The binder covers a largely helical face of the protein component of ribonuclease P from Pseudomonadota. One helix offers arginines, lysines and a methionine and ends in an acidic stretch, another adds aromatic and amide side chains, and the N-terminal tail runs alongside.

Target sequence: MPKTLKFESLKGNSEFKKILSAKKVSSDLFTIYYANKETAPEINKIHISFVSAKKLGNAVKRNKIRRRLKMAARKAITEIDSFNNKYKYAVFAKSKIYDVDFNKIVQELGYKFGSLK

Starting antibody Fv: VH: DVQLQESGPSLVKPSQTLSLTCSVTGDSHNRFARSWIRKFPGNRLEYMGYVKEKGNTGYNPSLKSRISITRDTSKNQYYLDLNSVTTEDTATYYCANMPLDYWGQGTLVTVSA VL: DIVLTQSPATLSVTPGNSVSLSCRASQSVDEYLHWYQQKSHESPRLLIKYVDMLESGIPSRFRGRGRGTRFRLSINSVETEDFGMYFCQQDYDLPYTFGGGTKLEIK

Backbone model:
């Protein structure tokens, strides 16, 4: 793995609106939207954002959900043998994720990320 | 839950290769990277490296010329080989998952003439 | 290598009192800092991952905080079972590294 794996968030509402019309994969815990990056991929930079809709709870709960997703995604991407860095990603939490074991989230993310060609 | 157990010799002579096996049970997901960590006398912990599901590795640079970590997914085992050991390699060796949430019981390996 | 410096090296405490352990990183590790407990003759046990995420089965008297280069582990109302070694560990960058440890002992 590269020495430093850096996440860079998607920029602004327009980028989010574009990715929501793009391809997706889902599990009981989240939905991953993905689309080709508009520029050439940079080594060790992953364009990814983590979203918890307002229906999932108050601001404190939503921040916890986003942070759990971010940490689980970094772990999953670090552990899997293949991750497609030609895509940008938006990961949307589903309500079940709040009470699920962290390692389960990591496993599900790893499986889904590893499946994207 | 996941159980990991180290096995191998407890005594190795200088200049030989230290070889350990980690057996994993209770883990139906082979996706996690597997790690080796050692604890020296005096309570200093050193992360040695990892191996991923398909065999890709990452090693501590201080060990990279001497270390090899491999795995056999069909046996749910992974292995540590540390070449050209000295008495400074005397330590308790642990296998662990990443993110280091499950550790084996540890095995003391003494390097002595 | 990212050096993690733990202080104090030894902390003597009477059960029932609260303590705080320090871990300082030589450069930023963002939120990729974890805490382990190791009792005599046992393997390390993960207490807290990613600064403040309590591992399943760990009592709520354990709390973590920090970001970047400065981190703390707090134990409210120390119990006799809490005595042992405590290590911080970063997985921000290779090689992953551990702190030198803090020994928590009965006063």
């Amino acid at each position: 793995m590269p020495k430093t794996l850096k996440f860079e968030s998607l920029k602004g509402n327009s980028e989010f609106k574009k990715i929501l019309s793009a391809k997706k994969v889902s599990s009981d815990l989240f939905t991953i939207y993905y689309a080709n990056k508009e520029t050439a991929p940079e080594i060790n930079k992953i364009h990814i954002s983590f979203v918890s809709a307002k229906k999932l709870g108050n601001a404190v709960k939503r921040n916890k959900i986003r942070r759990r997703l971010k940490m689980a995604a970094r772990k999953a991407i670090t552990e899997i043998d293949s991750f497609n860095n030609k895509y940008k990603y938006a990961v949307f939490a589903k309500s079940k994720i709040y009470d699920v074991d962290f390692n389960k989230i990591v496993q599900e993310l790893g499986y889904k990320f590893g499946s994207l060609k | 839950d996941v159980q990991l157990q180290e096995s191998g010799p407890s005594l190795v002579k200088p200049s030989q290769t230290l070889s350990l096996t980690c057996s994993v049970t209770g883990d139906s997901h082979n996706r996690f990277a597997r790690s080796w960590i050692r604890k020296f006398p005096g309570n200093r912990l050193e992360y040695m490296g990892y191996v991923k599901e398909k065999g890709n590795t990452g090693y501590n640079p201080s060990l990279k010329s001497r270390i090899s970590i491999t795995r056999d997914t069909s046996k749910n085992q992974y292995y540590l080989d540390l070449n050209s050991v000295t008495t400074e390699d005397t330590a308790t060796y642990y296998c662990a998952n990443m993110p280091l949430d499950y550790w084996g019981q540890g095995t003391l390996v003494t390097v002595s003439a | 290598d990212i050096v993690l410096t733990q202080s104090p090296a030894t902390l003597s405490v009477t059960p029932g009192n609260s303590v705080s352990l320090s871990c300082r990183a030589s450069q930023s590790v963002d939120e990729y800092l974890h805490w382990y407990q190791q009792k005599s003759h046992e393997s390390p046990r993960l207490l807290i991952k990613y600064v403040d995420m309590l591992e399943s089965g760990i009592p709520s008297r354990f709390r973590g905080r920090g970001r970047g280069t400065r981190f703390r582990l707090s134990i409210n109302s120390v119990e006799t079972e809490d005595f042992g070694m405590y290590f911080c560990q970063q997985d921000y960058d290779l090689p992953y590294t551990f702190g030198g440890g803090t020994k928590l002992e009965i006063k």

Numbering is sequential along each chain and follows no antibody scheme. All structures are models, and computation alone decides whether a mutation strengthens, weakens or maintains binding. Each step is compared with the reference, the best design so far.

The first step is heavy-chain R31→F + P99→S. The arginine in CDR-H1 rests against target I80 and Y111, and the proline in CDR-H3 against target K75. The pair is predicted to improve binding and becomes the reference. The phenylalanine adds target G110 to that nonpolar patch, the serine hydrogen-bonds to target E79, and heavy-chain D101 gains a salt bridge to target K75. Serine, unlike proline, can donate hydrogen bonds, which may help, but the two contributions cannot be separated.

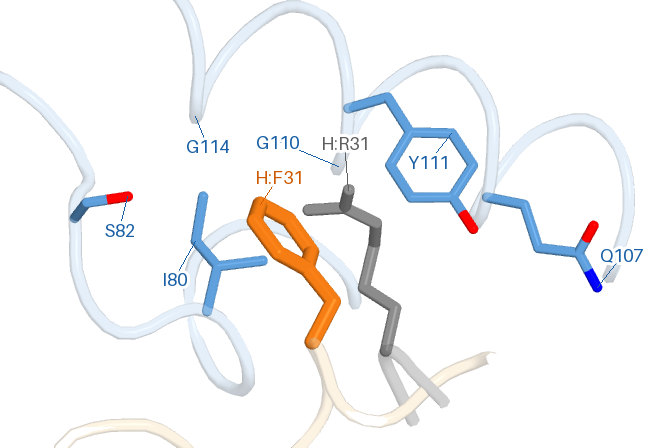
Heavy-chain R31→F near target I80, G110 and Y111, with the old side chain gray, the new one orange and target residues blue. These views use one predicted model apiece and draw its polar contacts as dashes; the text goes by what most predictions agree on, which may be fewer bonds.

Next comes light-chain Y32→R + Y92→R. The CDR-L1 tyrosine lies against target M71 and R74, while the CDR-L3 tyrosine bonds to target R74 through its backbone. The change is predicted to impair binding. Light-chain R32 puts a positive charge beside target R74, and the backbone bond at position 92 moves to target T4. Repulsion and lost hydrogen bonding are plausible causes.

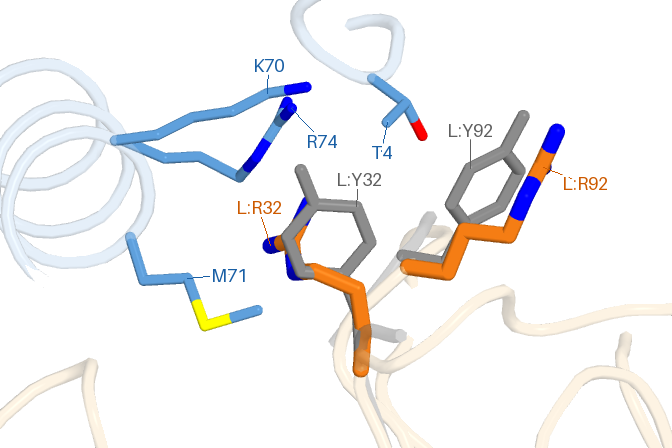
Light-chain Y32→R + Y92→R with target T4, M71 and R74.

Heavy-chain F32→A + D101→Y replaces a ring touching target E79, I80, V106 and Q107, along with the aspartate paired with target K75. Predicted binding holds steady. Both new residues make little contact, but heavy-chain F31 reaches target E79 and Q107, and the backbone of heavy-chain A33 bonds to target E79. These neighbors may compensate.

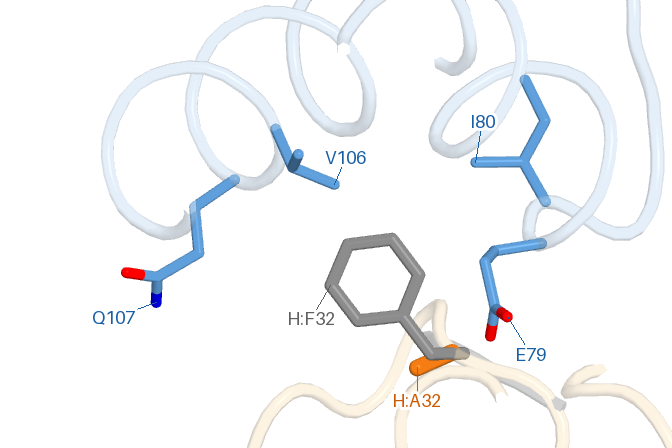
Heavy-chain F32→A with target E79, I80, V106 and Q107.

Heavy-chain F32→Y + light-chain L94→M adds a hydroxyl to that same ring and alters a CDR-L3 leucine resting on target P2. The model finds binding essentially unchanged. The tyrosine only grazes the target, and the methionine shifts to target M1, suggesting that neither original contact is critical.

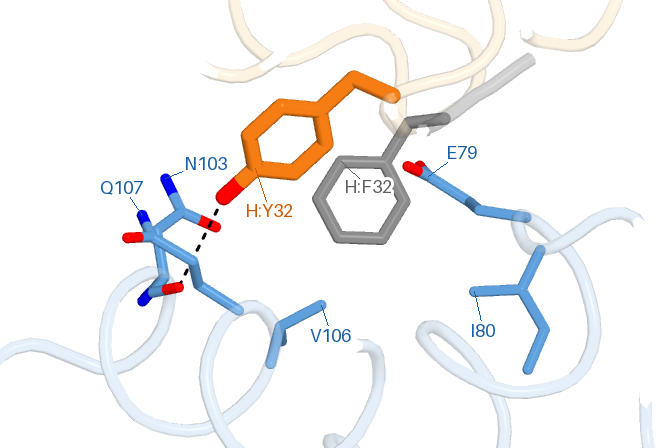
Heavy-chain F32→Y with target E79, N103 and Q107.

In heavy-chain N56→Y + D101→S, the CDR-H2 asparagine starts out hydrogen-bonded to target D81 and the aspartate paired with target K75. Binding is predicted to stay level. The tyrosine leans on target D81 without the bond, and the serine bonds to target N103. Both original polar links appear replaceable.

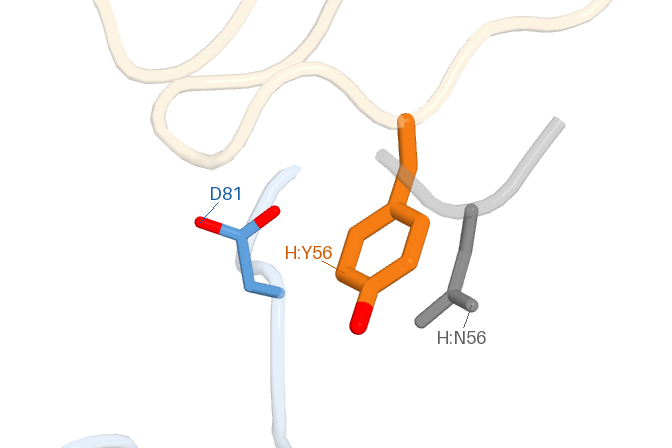
Heavy-chain N56→Y beside target D81.

Heavy-chain D101→N + light-chain K49→R neutralizes the partner of target K75 and changes a framework lysine lying against target F102. This too is predicted to preserve binding. The arginine keeps that packing, and both new residues hydrogen-bond to target N103, perhaps offsetting the lost salt bridge.

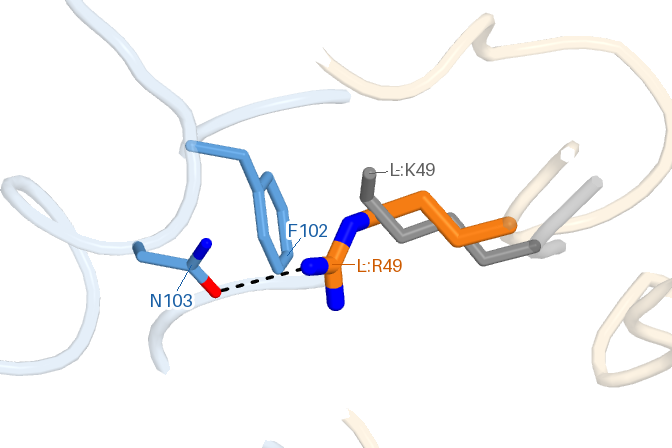
Light-chain K49→R with target F102 and N103.

Light-chain D91→R + Y92→S alters CDR-L3 residues whose backbones both bond to target R74, with the aspartate also forming a salt bridge to it. The pair is predicted to impair binding severely. Neither replacement does more than brush target R74. A new bond from light-chain Y32 to that arginine seems insufficient to make up for the reversed charge and lost backbone bonds.

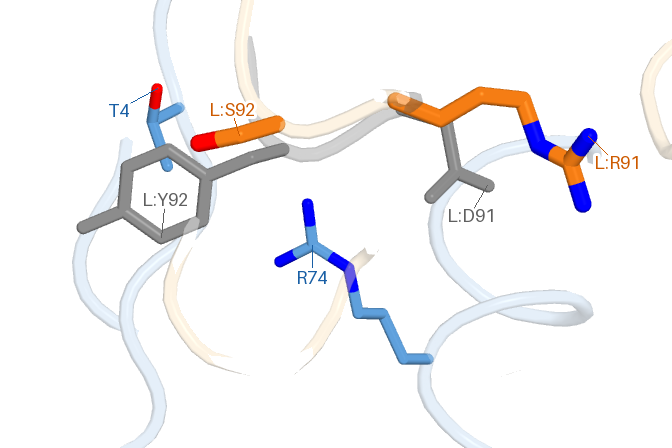
Light-chain D91→R + Y92→S with target T4 and R74.

Light-chain E31→F + D52→N changes acids in CDR-L1 and CDR-L2 that each form a salt bridge with target R67; the glutamate also touches target M71. Predicted binding falls sharply. The phenylalanine still covers both target residues and the asparagine hydrogen-bonds to the arginine, so neutral contacts appear to be poor substitutes for charge pairing here.

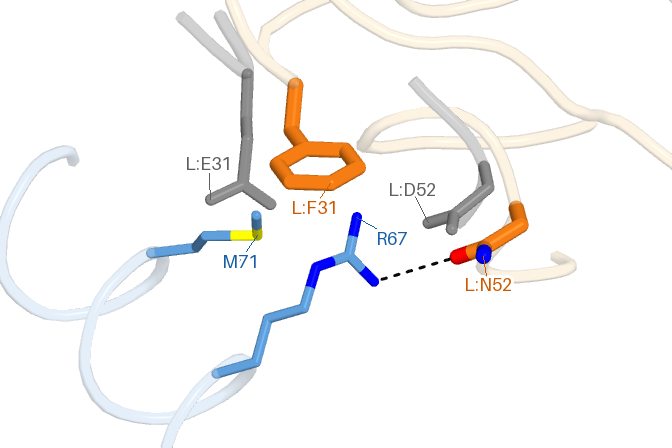
Light-chain E31→F + D52→N with target R67 and M71.

Heavy-chain N56→D + D101→T revisits the hydrogen bond to target D81 and the salt bridge to target K75. No clear change in binding is predicted. The threonine hydrogen-bonds to the lysine, while the new aspartate sits near the like charge of target D81. Solvent may soften that repulsion, although the contacts do not explain the tolerance.

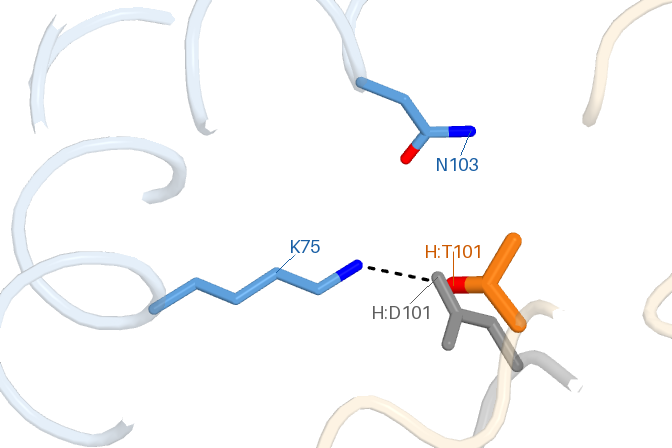
Heavy-chain D101→T with target K75 and N103.

Heavy-chain N56→K + light-chain Y32→E introduces charges in place of the asparagine bonded to target D81 and the ring against target M71 and R74. Together they are predicted to impair binding. The lysine hardly reaches the target, and the glutamate forms a salt bridge with target R74 but leaves target M71. Since heavy-chain position 56 has tolerated other residues, losing the ring is the likelier cause.

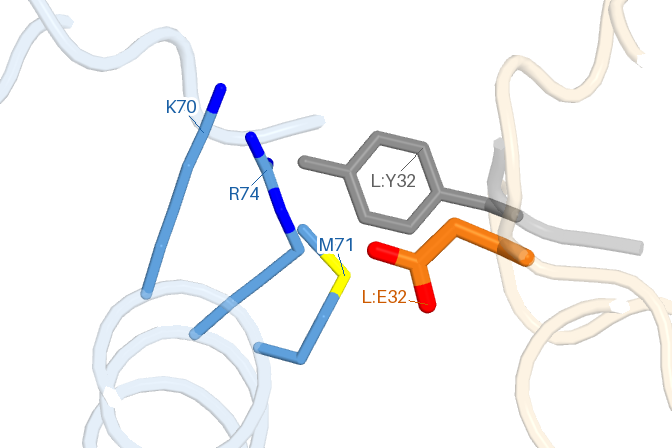
Light-chain Y32→E with target M71 and R74.

Heavy-chain F32→Y + light-chain Y32→N changes the ring against target E79, I80, V106 and Q107 and the ring against target M71 and R74. Binding is computed to weaken. The new tyrosine keeps only target E79, the asparagine scarcely meets target R74, and light-chain D91 and Y92 lose their bonds to that arginine. The heavy-chain mutation was tolerated earlier, suggesting that light-chain Y32 helps hold this site together.

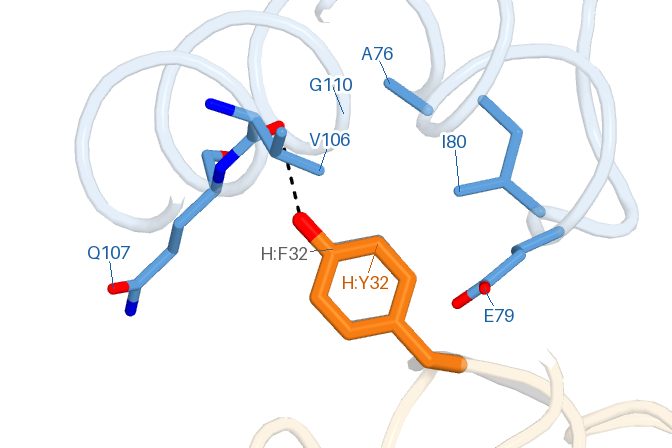
Heavy-chain F32→Y with target E79, I80, V106 and Q107.

Heavy-chain F31→V + light-chain Y96→L shrinks the residue on target I80, G110 and Y111 and a CDR-L3 tyrosine that just grazes target T78. The prediction is for similar binding. The valine makes only faint contact with target Y111, and the leucine has no lasting partner. Heavy-chain F32 now reaches target Y111 and may fill in.

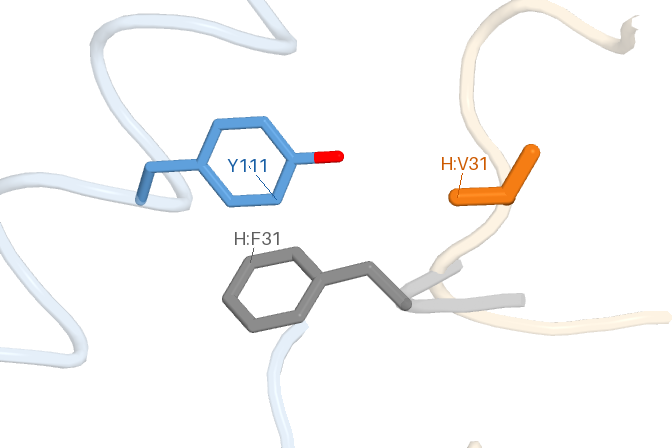
Heavy-chain F31→V near target Y111, with the old binder superimposed on the new pose.

Light-chain Y50→M + L94→I involves the leucine on target P2 and a CDR-L2 tyrosine that packs against target M71 and F102 while its backbone bonds to target R67. This step is predicted to impair binding greatly. Both replacements keep their packing partners, but the bond to target R67 disappears. Light-chain position 94 accepted methionine earlier, so the tyrosine probably matters more, perhaps because its rigid ring positions the loop.

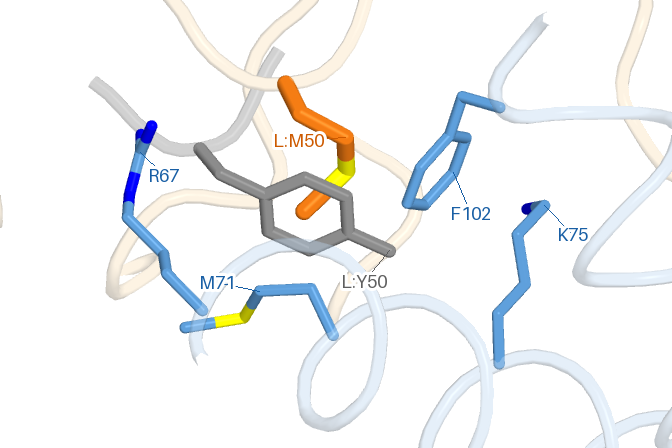
Light-chain Y50→M with target R67, M71 and F102.

Light-chain E31→Y + Y92→T replaces the glutamate that pairs with target R67 and touches target M71, and the tyrosine whose backbone bonds to target R74. Weaker binding is predicted. Both new residues barely meet the target, and heavy-chain S99 and D101 lose polar links too. Loosening the hold on either target arginine could account for the result.

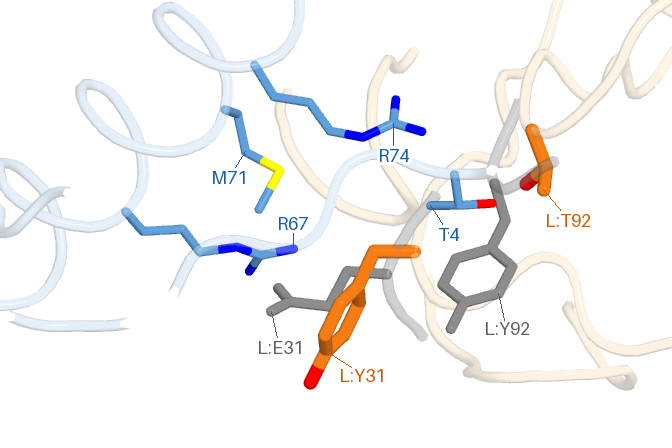
Light-chain E31→Y + Y92→T with target T4, R67, M71 and R74.

Heavy-chain F31→R + light-chain L94→W restores the original arginine in place of the ring on target I80, G110 and Y111, and enlarges the residue on target P2. Predicted binding stays about the same. The arginine retains target Y111, while the tryptophan finds no stable contact. This hints that the first step owed more to heavy-chain S99, though the added tryptophan clouds the comparison.

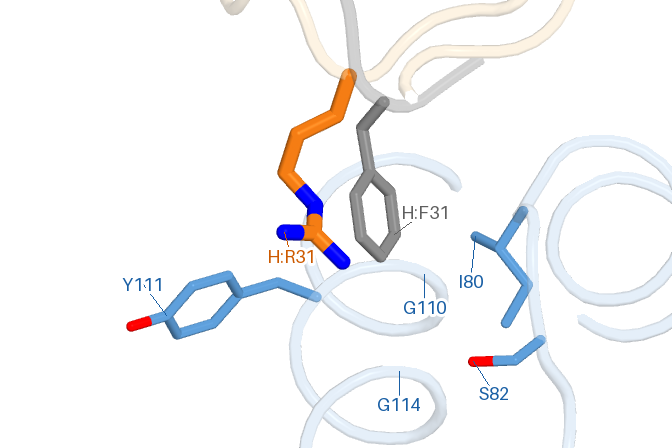
Heavy-chain F31→R with target I80, G110 and Y111.

Light-chain Y32→D + Y50→H replaces both tyrosines lying against target M71, the former also touching target R74 and the latter target R67 and F102. The model predicts badly impaired binding. Each new residue merely skims target R74, and light-chain E31 and K49 lose packing as well. Smaller, more polar side chains probably cannot cover this nonpolar patch.

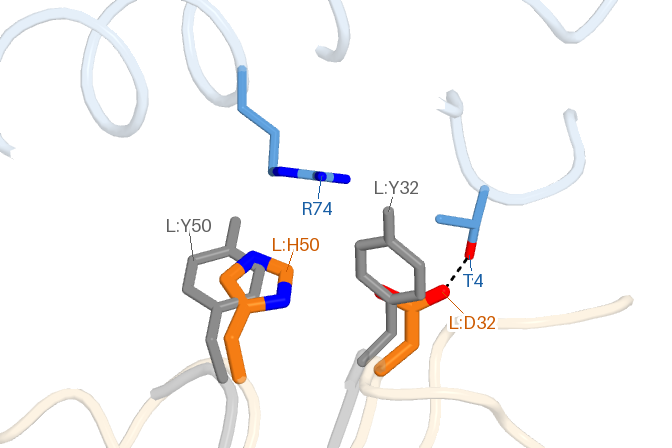
Light-chain Y32→D + Y50→H with target T4 and R74, with the old binder superimposed on the new pose.

Heavy-chain E53→K + light-chain Y92→N changes a CDR-H2 glutamate whose backbone bonds to target D81 and the tyrosine whose backbone bonds to target R74. The combination is predicted to improve binding and becomes the reference. The asparagine keeps the bond to target R74 that arginine, serine and threonine lost. The lysine barely contacts target D81, but removing a negative charge near that acid may help. Neither mutation is tested alone.

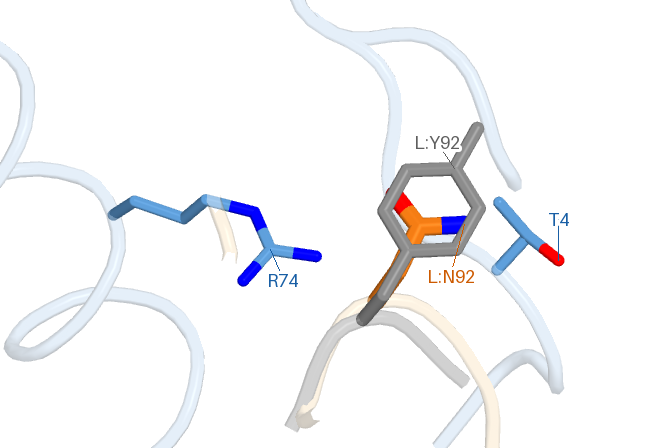
Light-chain Y92→N with target T4 and R74.

The best design overall carries heavy-chain R31→F + E53→K + P99→S and light-chain Y92→N. It is predicted to bind far better than the starting antibody, with a confidently modelled interface.

Final sequence: VH: DVQLQESGPSLVKPSQTLSLTCSVTGDSHNFFARSWIRKFPGNRLEYMGYVKKKGNTGYNPSLKSRISITRDTSKNQYYLDLNSVTTEDTATYYCANMSLDYWGQGTLVTVSA VL: DIVLTQSPATLSVTPGNSVSLSCRASQSVDEYLHWYQQKSHESPRLLIKYVDMLESGIPSRFRGRGRGTRFRLSINSVETEDFGMYFCQQDNDLPYTFGGGTKLEIK

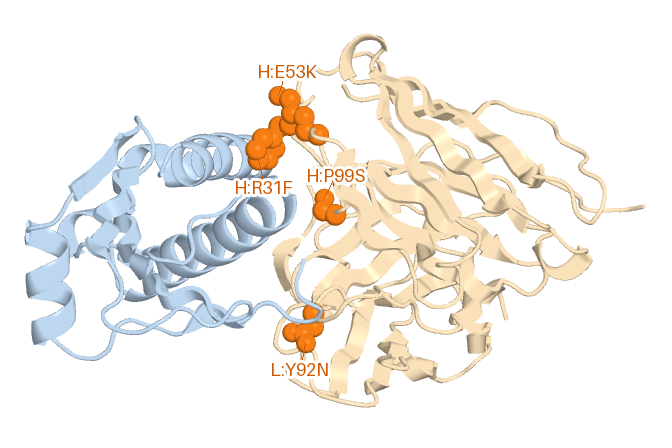
The final complex, with the target pale blue, the binder pale orange and side chains that differ from the start as orange spheres.

The predictions favor a binder whose light chain holds target R67, M71 and R74, although paired mutations make each assignment an inference. They favor acids at light-chain positions 31 and 52 for target R67, and tyrosines at light-chain positions 32 and 50 over target M71, extending to target R74 and F102. Target R74 is best met by light-chain D91 and a residue at position 92 that keeps the backbone bond, as asparagine and tyrosine do. Positive charges beside that arginine, loss of the acids and replacement of the two tyrosines over the methionine are the changes to avoid.

On the heavy chain, the predictions favor serine at position 99, near target K75 and E79, and lysine at position 53, near target D81. Phenylalanine at heavy-chain position 31 suits target I80 and Y111 but appears optional, and heavy-chain positions 32, 56 and 101 and light-chain position 94 accept varied side chains.